User: The target is a polymerase beta nucleotidyltransferase domain-containing protein from Thermodesulforhabdus norvegica: MDKERGLQAAIDILKERGAKRIVLFGSTAKGTHGRHSDIDLACEGIPPAQFFKVLGELLFTTGESIDLVDMREVKGTLRRRIEREGVLLYETK

The starting design is an antibody Fv: VH: QVQLQQSGPEDVKPGASVKISCKASGYSISSSNLNFNWVKQSPGKGLEWLAHIRYNGFTDYNPSLKSRATLTVDKSSSTVYLELRSLTSEDSSVYYCARAEVENYVYVMDYWGQGTTVTVSS VL: DIVMTQTPSSLPVSLGDQASISCRSSQSLEKFIGMTLLEWYLQKPGQSPKLLIYKASNRASGVPDRFSGSGSGTDFTLKISRVEAEDLGIYYCFQSVNVPKTFGAGTKLELK

Folding the sequences together gives this model.
């Protein structure tokens, strides 16, 4: 339940910050940057210069262990995992 | 209103191929709303998931198809296709297409076609 | 493959009875934390399947509140508090955690 509320808040923040697409993917023992995260999100449409500020806002506002990746930057095995297993949570029309 | 209209019945011989169509009306298919599944139902039997195309265009197939199937999309006509090759009597079934929609963060099949009956007879 | 086992295969009822259908999976259906990818479908005679329940316990739009889903992990239940004639048909559970996605074998809800 708390995870679902945190996920909804994260989606709302990302939409307000210009995300055009948001995808939920599974976590591993270590997330991006060597950290463990419970909620792993991939997005498109957030300018690279704002990316870490937006991630900081997600973490402080939700209180959840969240990792955020830019889908335009992700490659290799992680990209394949997101594309094959991820759940589209939001996309602009 | 959103509807999925499938092509009519097929009566074919073993070894033939068929290509079943599923035309969406009430909305246009785009890269952002690709989310279709194909489901098989044999006479007197249950449902078997066959294939899907994901929101990003990737396809996956049930291994039970043994690589005999191809799912394609024609966005200009808002039509999804399932081609089945090398048909046997075990392929005699009703085939459904279903549109998956996101509800509360999960894909659910809440729009279904009327079904297409394929009969494979010697 | 995730095996979905439904019981019973046939459930004879009288109208107004409570009905209960079980579905068990060979693996956990929690794909992401807090997301259980278990659905229930009803197929009435001569019709396409219709979504009833998603995420184990959420009723789809337009589904009467006499339908309720429960369960987590590998054990799930669909209950109908007062069976009506329009509820007769075959009920399927369904998982979308892994490819291939899989249905249970179905439970036929029928009049005694």
């Amino acid at each position: 339940m708390d995870k679902e509320r945190g996920l909804q808040a994260a989606i709302d923040i990302l939409k307000e910050r210009g995300a055009k697409r948001i995808v939920l993917f599974g976590s591993t023992a270590k997330g991006t940057h060597g950290r463990h995260s419970d909620i792993d999100l991939a997005c498109e449409g957030i300018p690279p210069a704002q990316f870490f500020k937006v991630l900081g806002e997600l973490l402080f506002t939700t209180g959840e262990s969240i990792d955020l990746v830019d889908m335009r930057e992700v490659k290799g095995t992680l990209r394949r995992r997101i594309e094959r297993e991820g759940v589209l949570l939001y996309e602009t029309k | 209103q959103v509807q999925l209209q499938q092509s009519g019945p097929e009566d074919v011989k073993p070894g033939a191929s068929v290509k079943i169509s599923c035309k969406a009306s009430g909305y246009s298919i785009s890269s952002s709303n690709l989310n279709f599944n194909w489901v098989k139902q044999s006479p007197g039997k249950g449902l078997e998931w066959l294939a899907h195309i994901r929101y990003n265009g990737f396809t996956d197939y049930n291994p039970s198809l043994k690589s005999r199937a191809t799912l394609t999309v024609d966005k200009s006509s808002s039509t999804v296709y399932l081609e089945l090759r090398s048909l046997t009597s075990e392929d005699s079934s009703v085939y459904y297409c279903a549109r998956a929609e996101v509800e509360n963060y999960v894909y659910v099949m809440d729009y279904w076609g009327q079904g297409t009956t394929v009969t494979v007879s010697s | 493959d995730i095996v979905m086992t439904q019981t019973p295969s046939s459930l004879p009822v009288s109208l107004g009875d409570q009905a209960s259908i079980s579905c068990r999976s060979s693996q956990s259906l929690e794909k992401f934390i807090g997301m259980t990818l278990l659905e229930w479908y009803l197929q009435k005679p001569g019709q396409s399947p219709k979504l009833l329940i998603y995420k184990a316990s959420n009723r789809a739009s337009g589904v009467p509140d006499r339908f309720s889903g429960s369960g987590s992990g590998t054990d799930f239940t669909l209950k109908i508090s007062r069976v009506e004639a329009e509820d007769l048909g075959i009920y399927y559970c369904f998982q979308s955690v892994n490819v291939p996605k899989t249905f249970g074998a179905g439970t036929k809800l029928e009049l005694k």

How does it sit on the target?

Expert: Numbering each chain sequentially, heavy Tyr105 in CDR-H3 lies against target Gln8, Ile11 and Leu89, while heavy Tyr107 meets the target strand at Val87 and Leu88. CDR-H2 grips the helix bearing target Glu83 and Arg84, and CDR-L1 covers the patch around target Leu24. All structures and outcomes here are computed predictions, untested by experiment.

User: With aspartate in place of heavy Ser31, is predicted binding up, down or flat?

Expert: Down. The serine only grazes target Arg21 and Glu91, and the variant has no reliable pose. Repulsion from Glu91 is one possible cause.

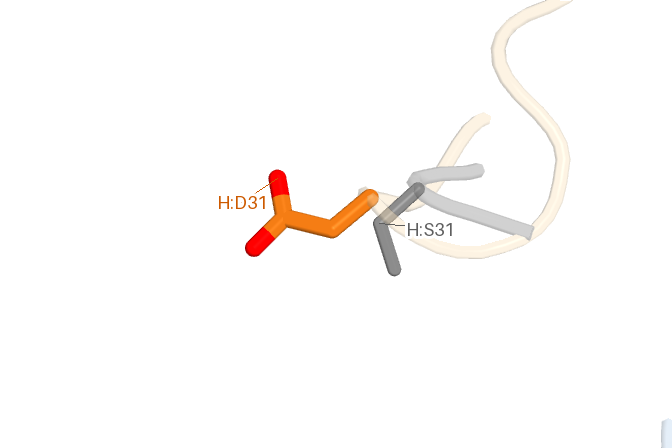
Aspartate in place of heavy Ser31, with the old side chain gray and the new orange; target residues, blue in other close-ups, are too distant to draw. Only one of the repeated predictions is pictured each time, with dashes for its possible hydrogen bonds; the discussion ignores those that don't recur across predictions.

User: Does phenylalanine in place of heavy Tyr105 give better predicted affinity than the starting design has?

Expert: Yes, far better, making this the best design so far. The hydrogen bond to target Gln8 goes, but the ring keeps its neighbours and adds target Glu4 and Leu7. This largely hydrophobic patch seems to prefer a ring without a hydroxyl. Elsewhere, heavy Val102 now meets target Val87, and light Lys31 forms a salt bridge with target Glu85.

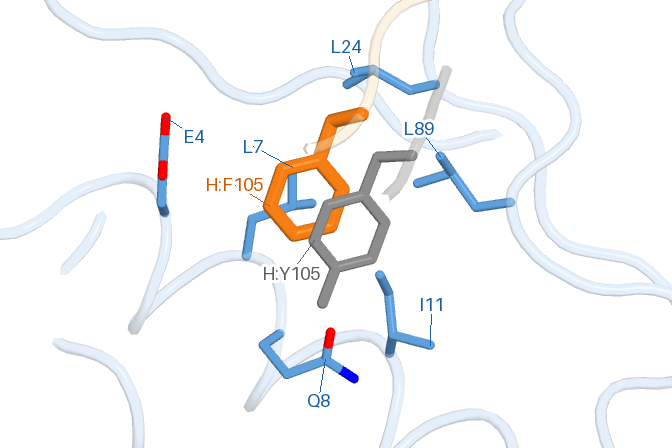
Phenylalanine in place of heavy Tyr105, with target Glu4, Leu7, Gln8, Ile11 and Leu89.

User: Say whether tryptophan in place of heavy Tyr107 raises binding.

Expert: It doesn't; predicted binding falls sharply. Tryptophan still touches target Val87, but the hydrogen bond to the backbone of target Leu88 disappears, as does heavy Val102's contact with Val87. Extra bulk apparently cannot replace a well-placed hydroxyl.

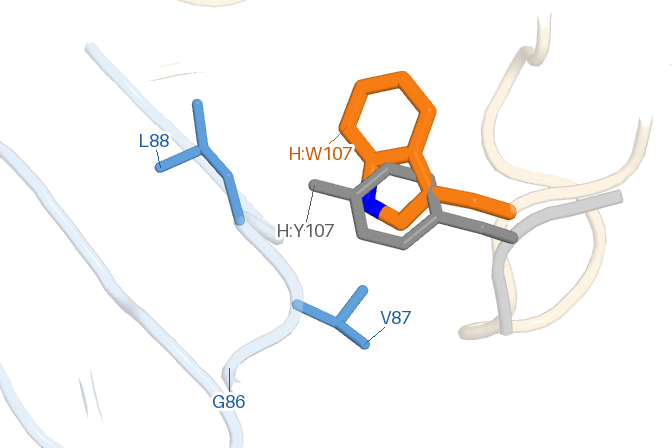
Tryptophan in place of heavy Tyr107, with target Gly86, Val87 and Leu88.

User: Is binding lost with isoleucine in place of heavy Phe105?

Expert: Yes, modelled binding declines steeply. Isoleucine only skims the patch the ring filled, and the new contacts of heavy Val102 and light Lys31 vanish. Being hydrophobic is probably insufficient without the ring's reach and flat face.

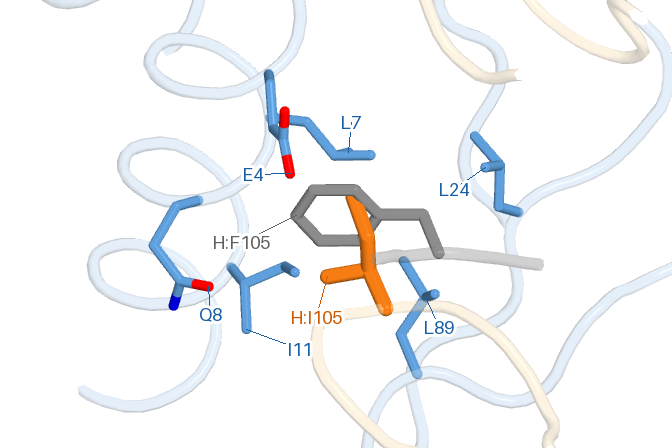
Isoleucine in place of heavy Phe105, with target Leu7, Gln8, Ile11 and Leu89.

User: Does binding survive arginine in place of heavy Ser31 together with valine in place of heavy Tyr107?

Expert: No, it is predicted to weaken greatly. In the best design so far, the serine hydrogen-bonds to target Glu91 and the tyrosine to target Leu88. Both bonds may be lost, but the variant's pose is uncertain and the two effects cannot be separated.

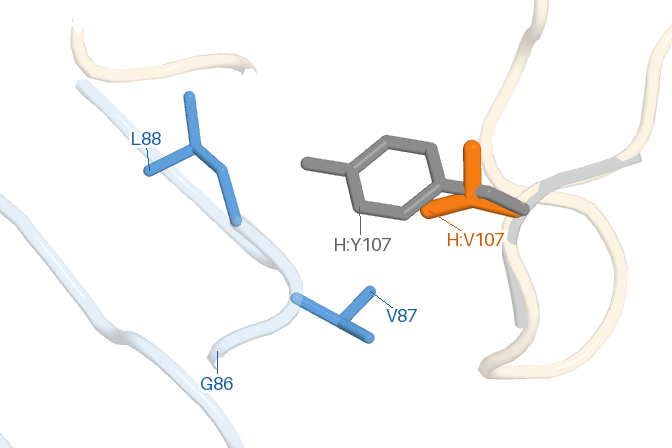
Valine in place of heavy Tyr107, overlaid on the earlier pose, with target Gly86, Val87 and Leu88.

User: Up, down or flat: how does lysine in place of light Glu30 affect binding?

Expert: Up, by prediction, so the mutation is carried forward. Neither residue touches the target steadily, and light Phe32 loses its contact with target Gly26, so the contacts don't explain the gain. A positive charge may better suit a loop that approaches target Glu85.

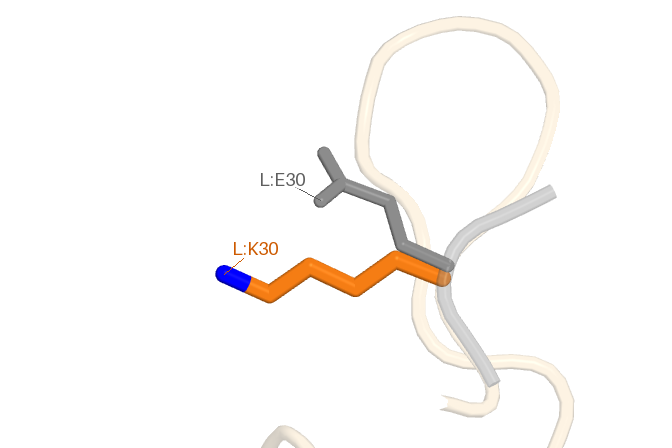
Lysine in place of light Glu30, with no target residue near enough to draw.

User: Do phenylalanine in place of heavy Ser32 and valine in place of heavy Phe105 give better affinity than the best design so far?

Expert: No, much poorer predicted affinity. The serine lay loosely by target Leu88 and Glu91, while heavy Phe105 covered target Glu4, Leu7, Ile11 and Leu89. No dependable pose emerges. Losing that ring is a plausible cause, though the other mutation may contribute.

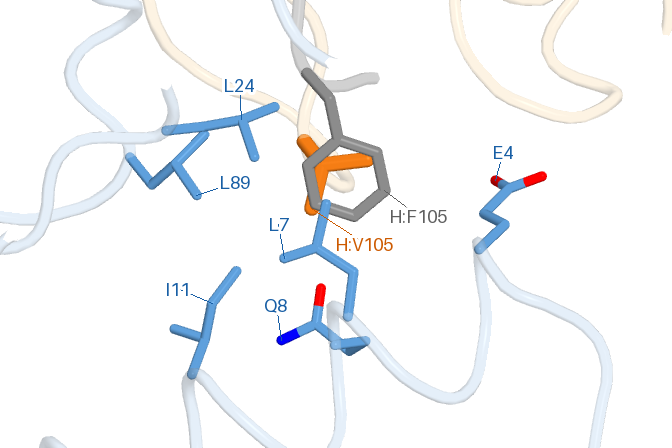
Valine in place of heavy Phe105, with target Glu4, Leu7, Ile11 and Leu89.

User: Say whether serine in place of heavy Phe105 raises binding.

Expert: It doesn't; computed binding drops a long way, and the design cannot be placed with confidence. A small polar side chain presumably leaves target Leu7, Ile11 and Leu89 uncovered.

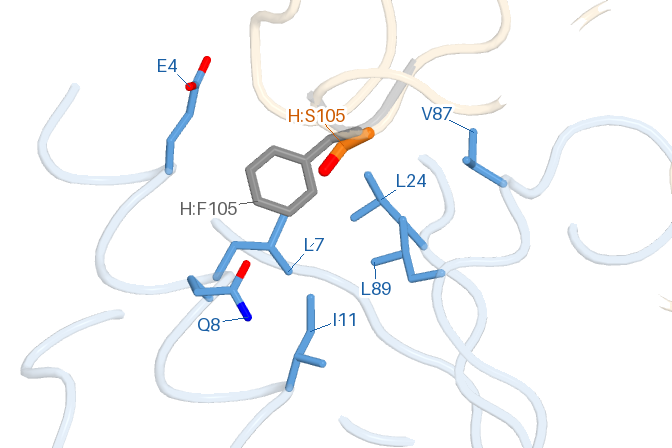
Serine in place of heavy Phe105, overlaid on the earlier pose, with target Leu7, Ile11 and Leu89.

User: Is binding lost with leucine in place of heavy Tyr55 plus tyrosine in place of light Phe32?

Expert: No, it is predicted to stay about the same, and neither mutation is kept. Heavy position 55 trades target Leu88 for Val23 and Gly86. Light Tyr32 retains target Leu24, Phe25 and Val87 and adds a hydrogen bond to the backbone of target Glu85. Among other shifts, heavy Thr59 loses its bond to target Arg84, so gains and losses may cancel.

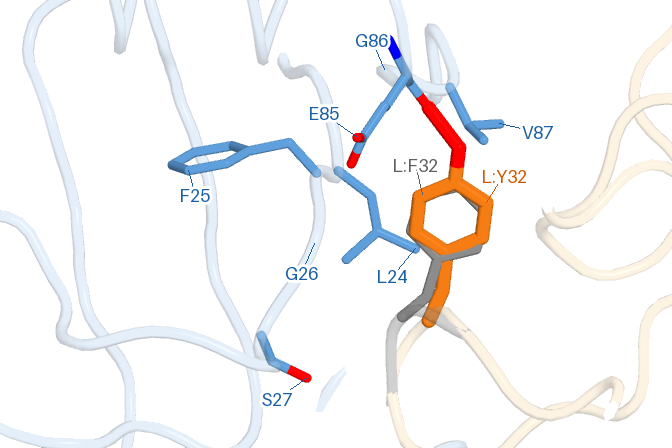
Tyrosine in place of light Phe32, with target Leu24, Phe25, Gly26, Glu85 and Val87.

User: Does binding survive glutamine in place of heavy Phe58 intact?

Expert: Yes, expected binding is about equal, so the best design so far stands. Glutamine gives up target Glu83 but still rests on Arg84, suggesting that a ring is dispensable here.

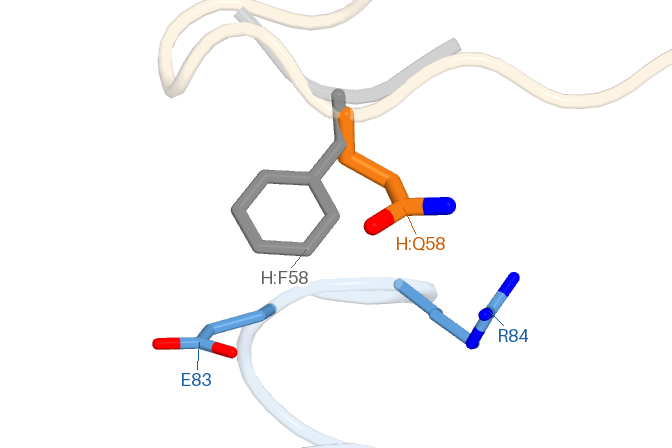
Glutamine in place of heavy Phe58, with target Glu83 and Arg84.

User: Is binding up, down or flat with isoleucine in place of heavy Tyr107?

Expert: Far down in the prediction, with no trustworthy pose. Isoleucine's side chain cannot hydrogen-bond to target Leu88 and may be too short to cover Val87.

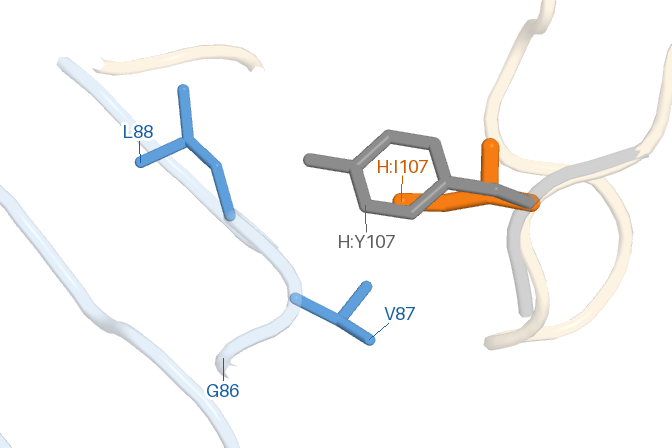
Isoleucine in place of heavy Tyr107, overlaid on the earlier pose, with target Val87 and Leu88.

User: Do isoleucine in place of heavy Phe105 and phenylalanine in place of heavy Tyr107 improve affinity over the best design so far?

Expert: No, modelled affinity is much poorer. Isoleucine holds only target Leu7 and Leu89, while phenylalanine keeps target Val87 without the bond to Leu88. Heavy Val102 and light Lys31 lose contacts, though heavy Ser32 gains a hydrogen bond to target Glu91. The isoleucine is already costly alone, so the hydroxyl's share is unclear.

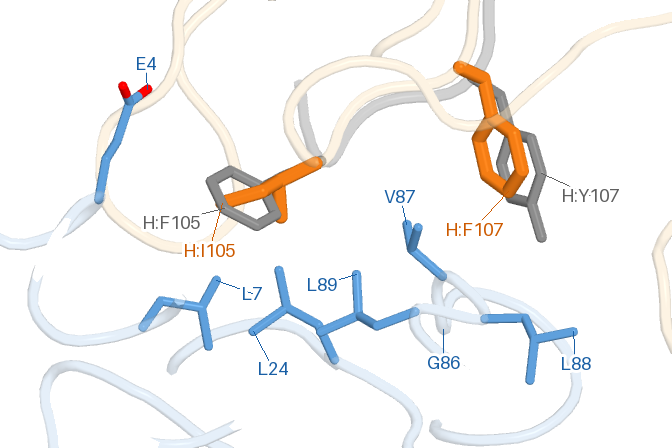
Isoleucine in place of heavy Phe105 and phenylalanine in place of heavy Tyr107, with target Leu7, Val87, Leu88 and Leu89.

User: Say whether asparagine in place of heavy Tyr107 raises binding.

Expert: It doesn't; it greatly lowers predicted binding. Asparagine can donate a hydrogen bond but seems too short, merely brushing target Val87 and Leu88. Heavy Thr59 also loses its bond to target Arg84, and heavy Val102 leaves target Val87.

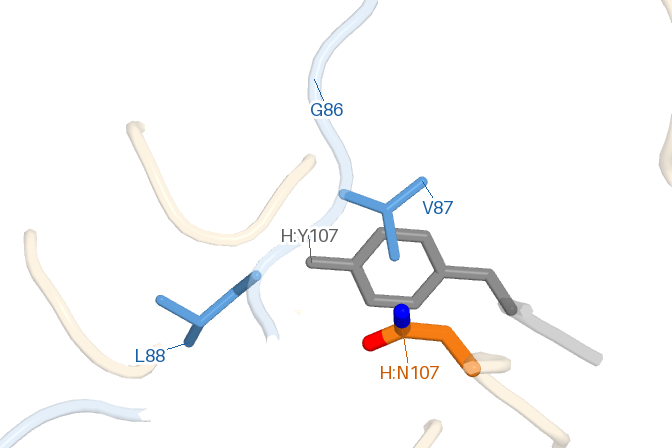
Asparagine in place of heavy Tyr107, with target Gly86, Val87 and Leu88.

User: Is binding lost with tyrosine in place of light Phe32 and phenylalanine in place of light Ala60?

Expert: No, a gain is predicted, and both mutations join the best design so far. The tyrosine keeps target Leu24, Phe25 and Val87 and again bonds to the backbone of target Glu85. Light position 60 has no steady target contact before or after. The new bond may help, but neither mutation appears alone, so neither can take the credit.

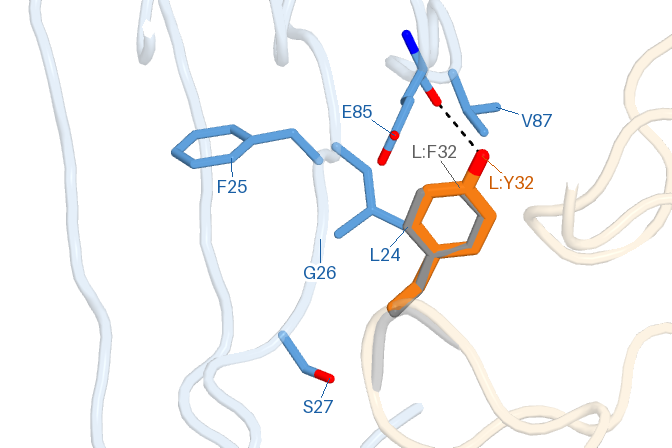
Tyrosine in place of light Phe32, with target Leu24, Phe25, Glu85 and Val87.

User: Does binding survive asparagine in place of heavy Tyr55 intact?

Expert: No, computed binding weakens severely, leaving no convincing pose. The tyrosine lay against target Arg21 and Leu88. Since leucine is tolerated in a paired design, this position probably needs nonpolar bulk more than a ring as such.

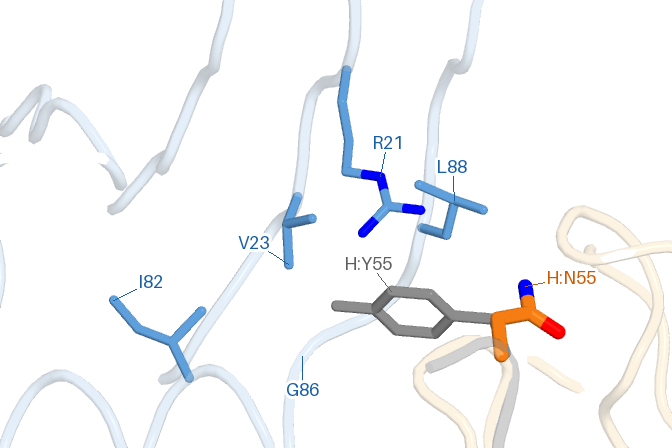
Asparagine in place of heavy Tyr55, overlaid on the earlier pose, with target Arg21, Val23 and Leu88.

User: Which design is best overall?

Expert: The one carrying heavy Phe105 with light Lys30, Tyr32 and Phe60. It has a confidently modelled interface and is predicted to bind far better than the start: VH: QVQLQQSGPEDVKPGASVKISCKASGYSISSSNLNFNWVKQSPGKGLEWLAHIRYNGFTDYNPSLKSRATLTVDKSSSTVYLELRSLTSEDSSVYYCARAEVENFVYVMDYWGQGTTVTVSS VL: DIVMTQTPSSLPVSLGDQASISCRSSQSLKKYIGMTLLEWYLQKPGQSPKLLIYKASNRFSGVPDRFSGSGSGTDFTLKISRVEAEDLGIYYCFQSVNVPKTFGAGTKLELK

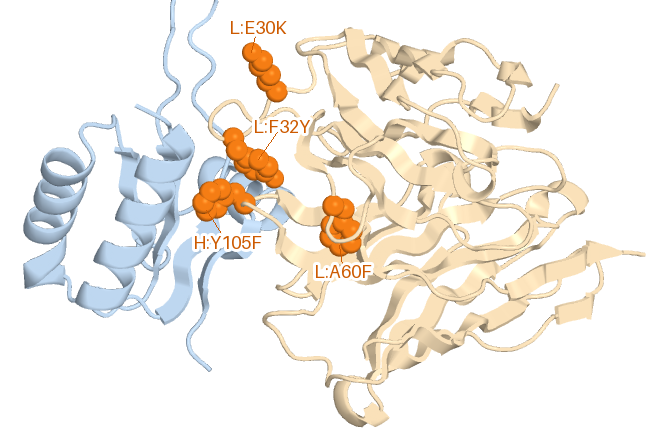
The final complex, with the target pale blue, the binder pale orange and side chains that differ from the start as orange spheres.

User: What does this target want from a binder?

Expert: The predictions favor two aromatic anchors: phenylalanine at heavy 105 against the target helix around Leu7 and Ile11, and tyrosine at heavy 107 reaching the backbone of target Leu88. They also favor a sizeable, mostly nonpolar side chain at heavy 55, lysine over glutamate at light 30, and light Tyr32 paired with light Phe60.

Around these, heavy Arg54 hydrogen-bonds to the target backbone, and salt bridges join heavy Asp60, light Lys31 and light Lys55 to target Arg84, Glu85 and Glu4 respectively, although no mutation probes them. Heavy 58 tolerates glutamine. The predictions argue against smaller side chains at heavy 105, replacing heavy Tyr107, asparagine at heavy 55 and aspartate at heavy 31.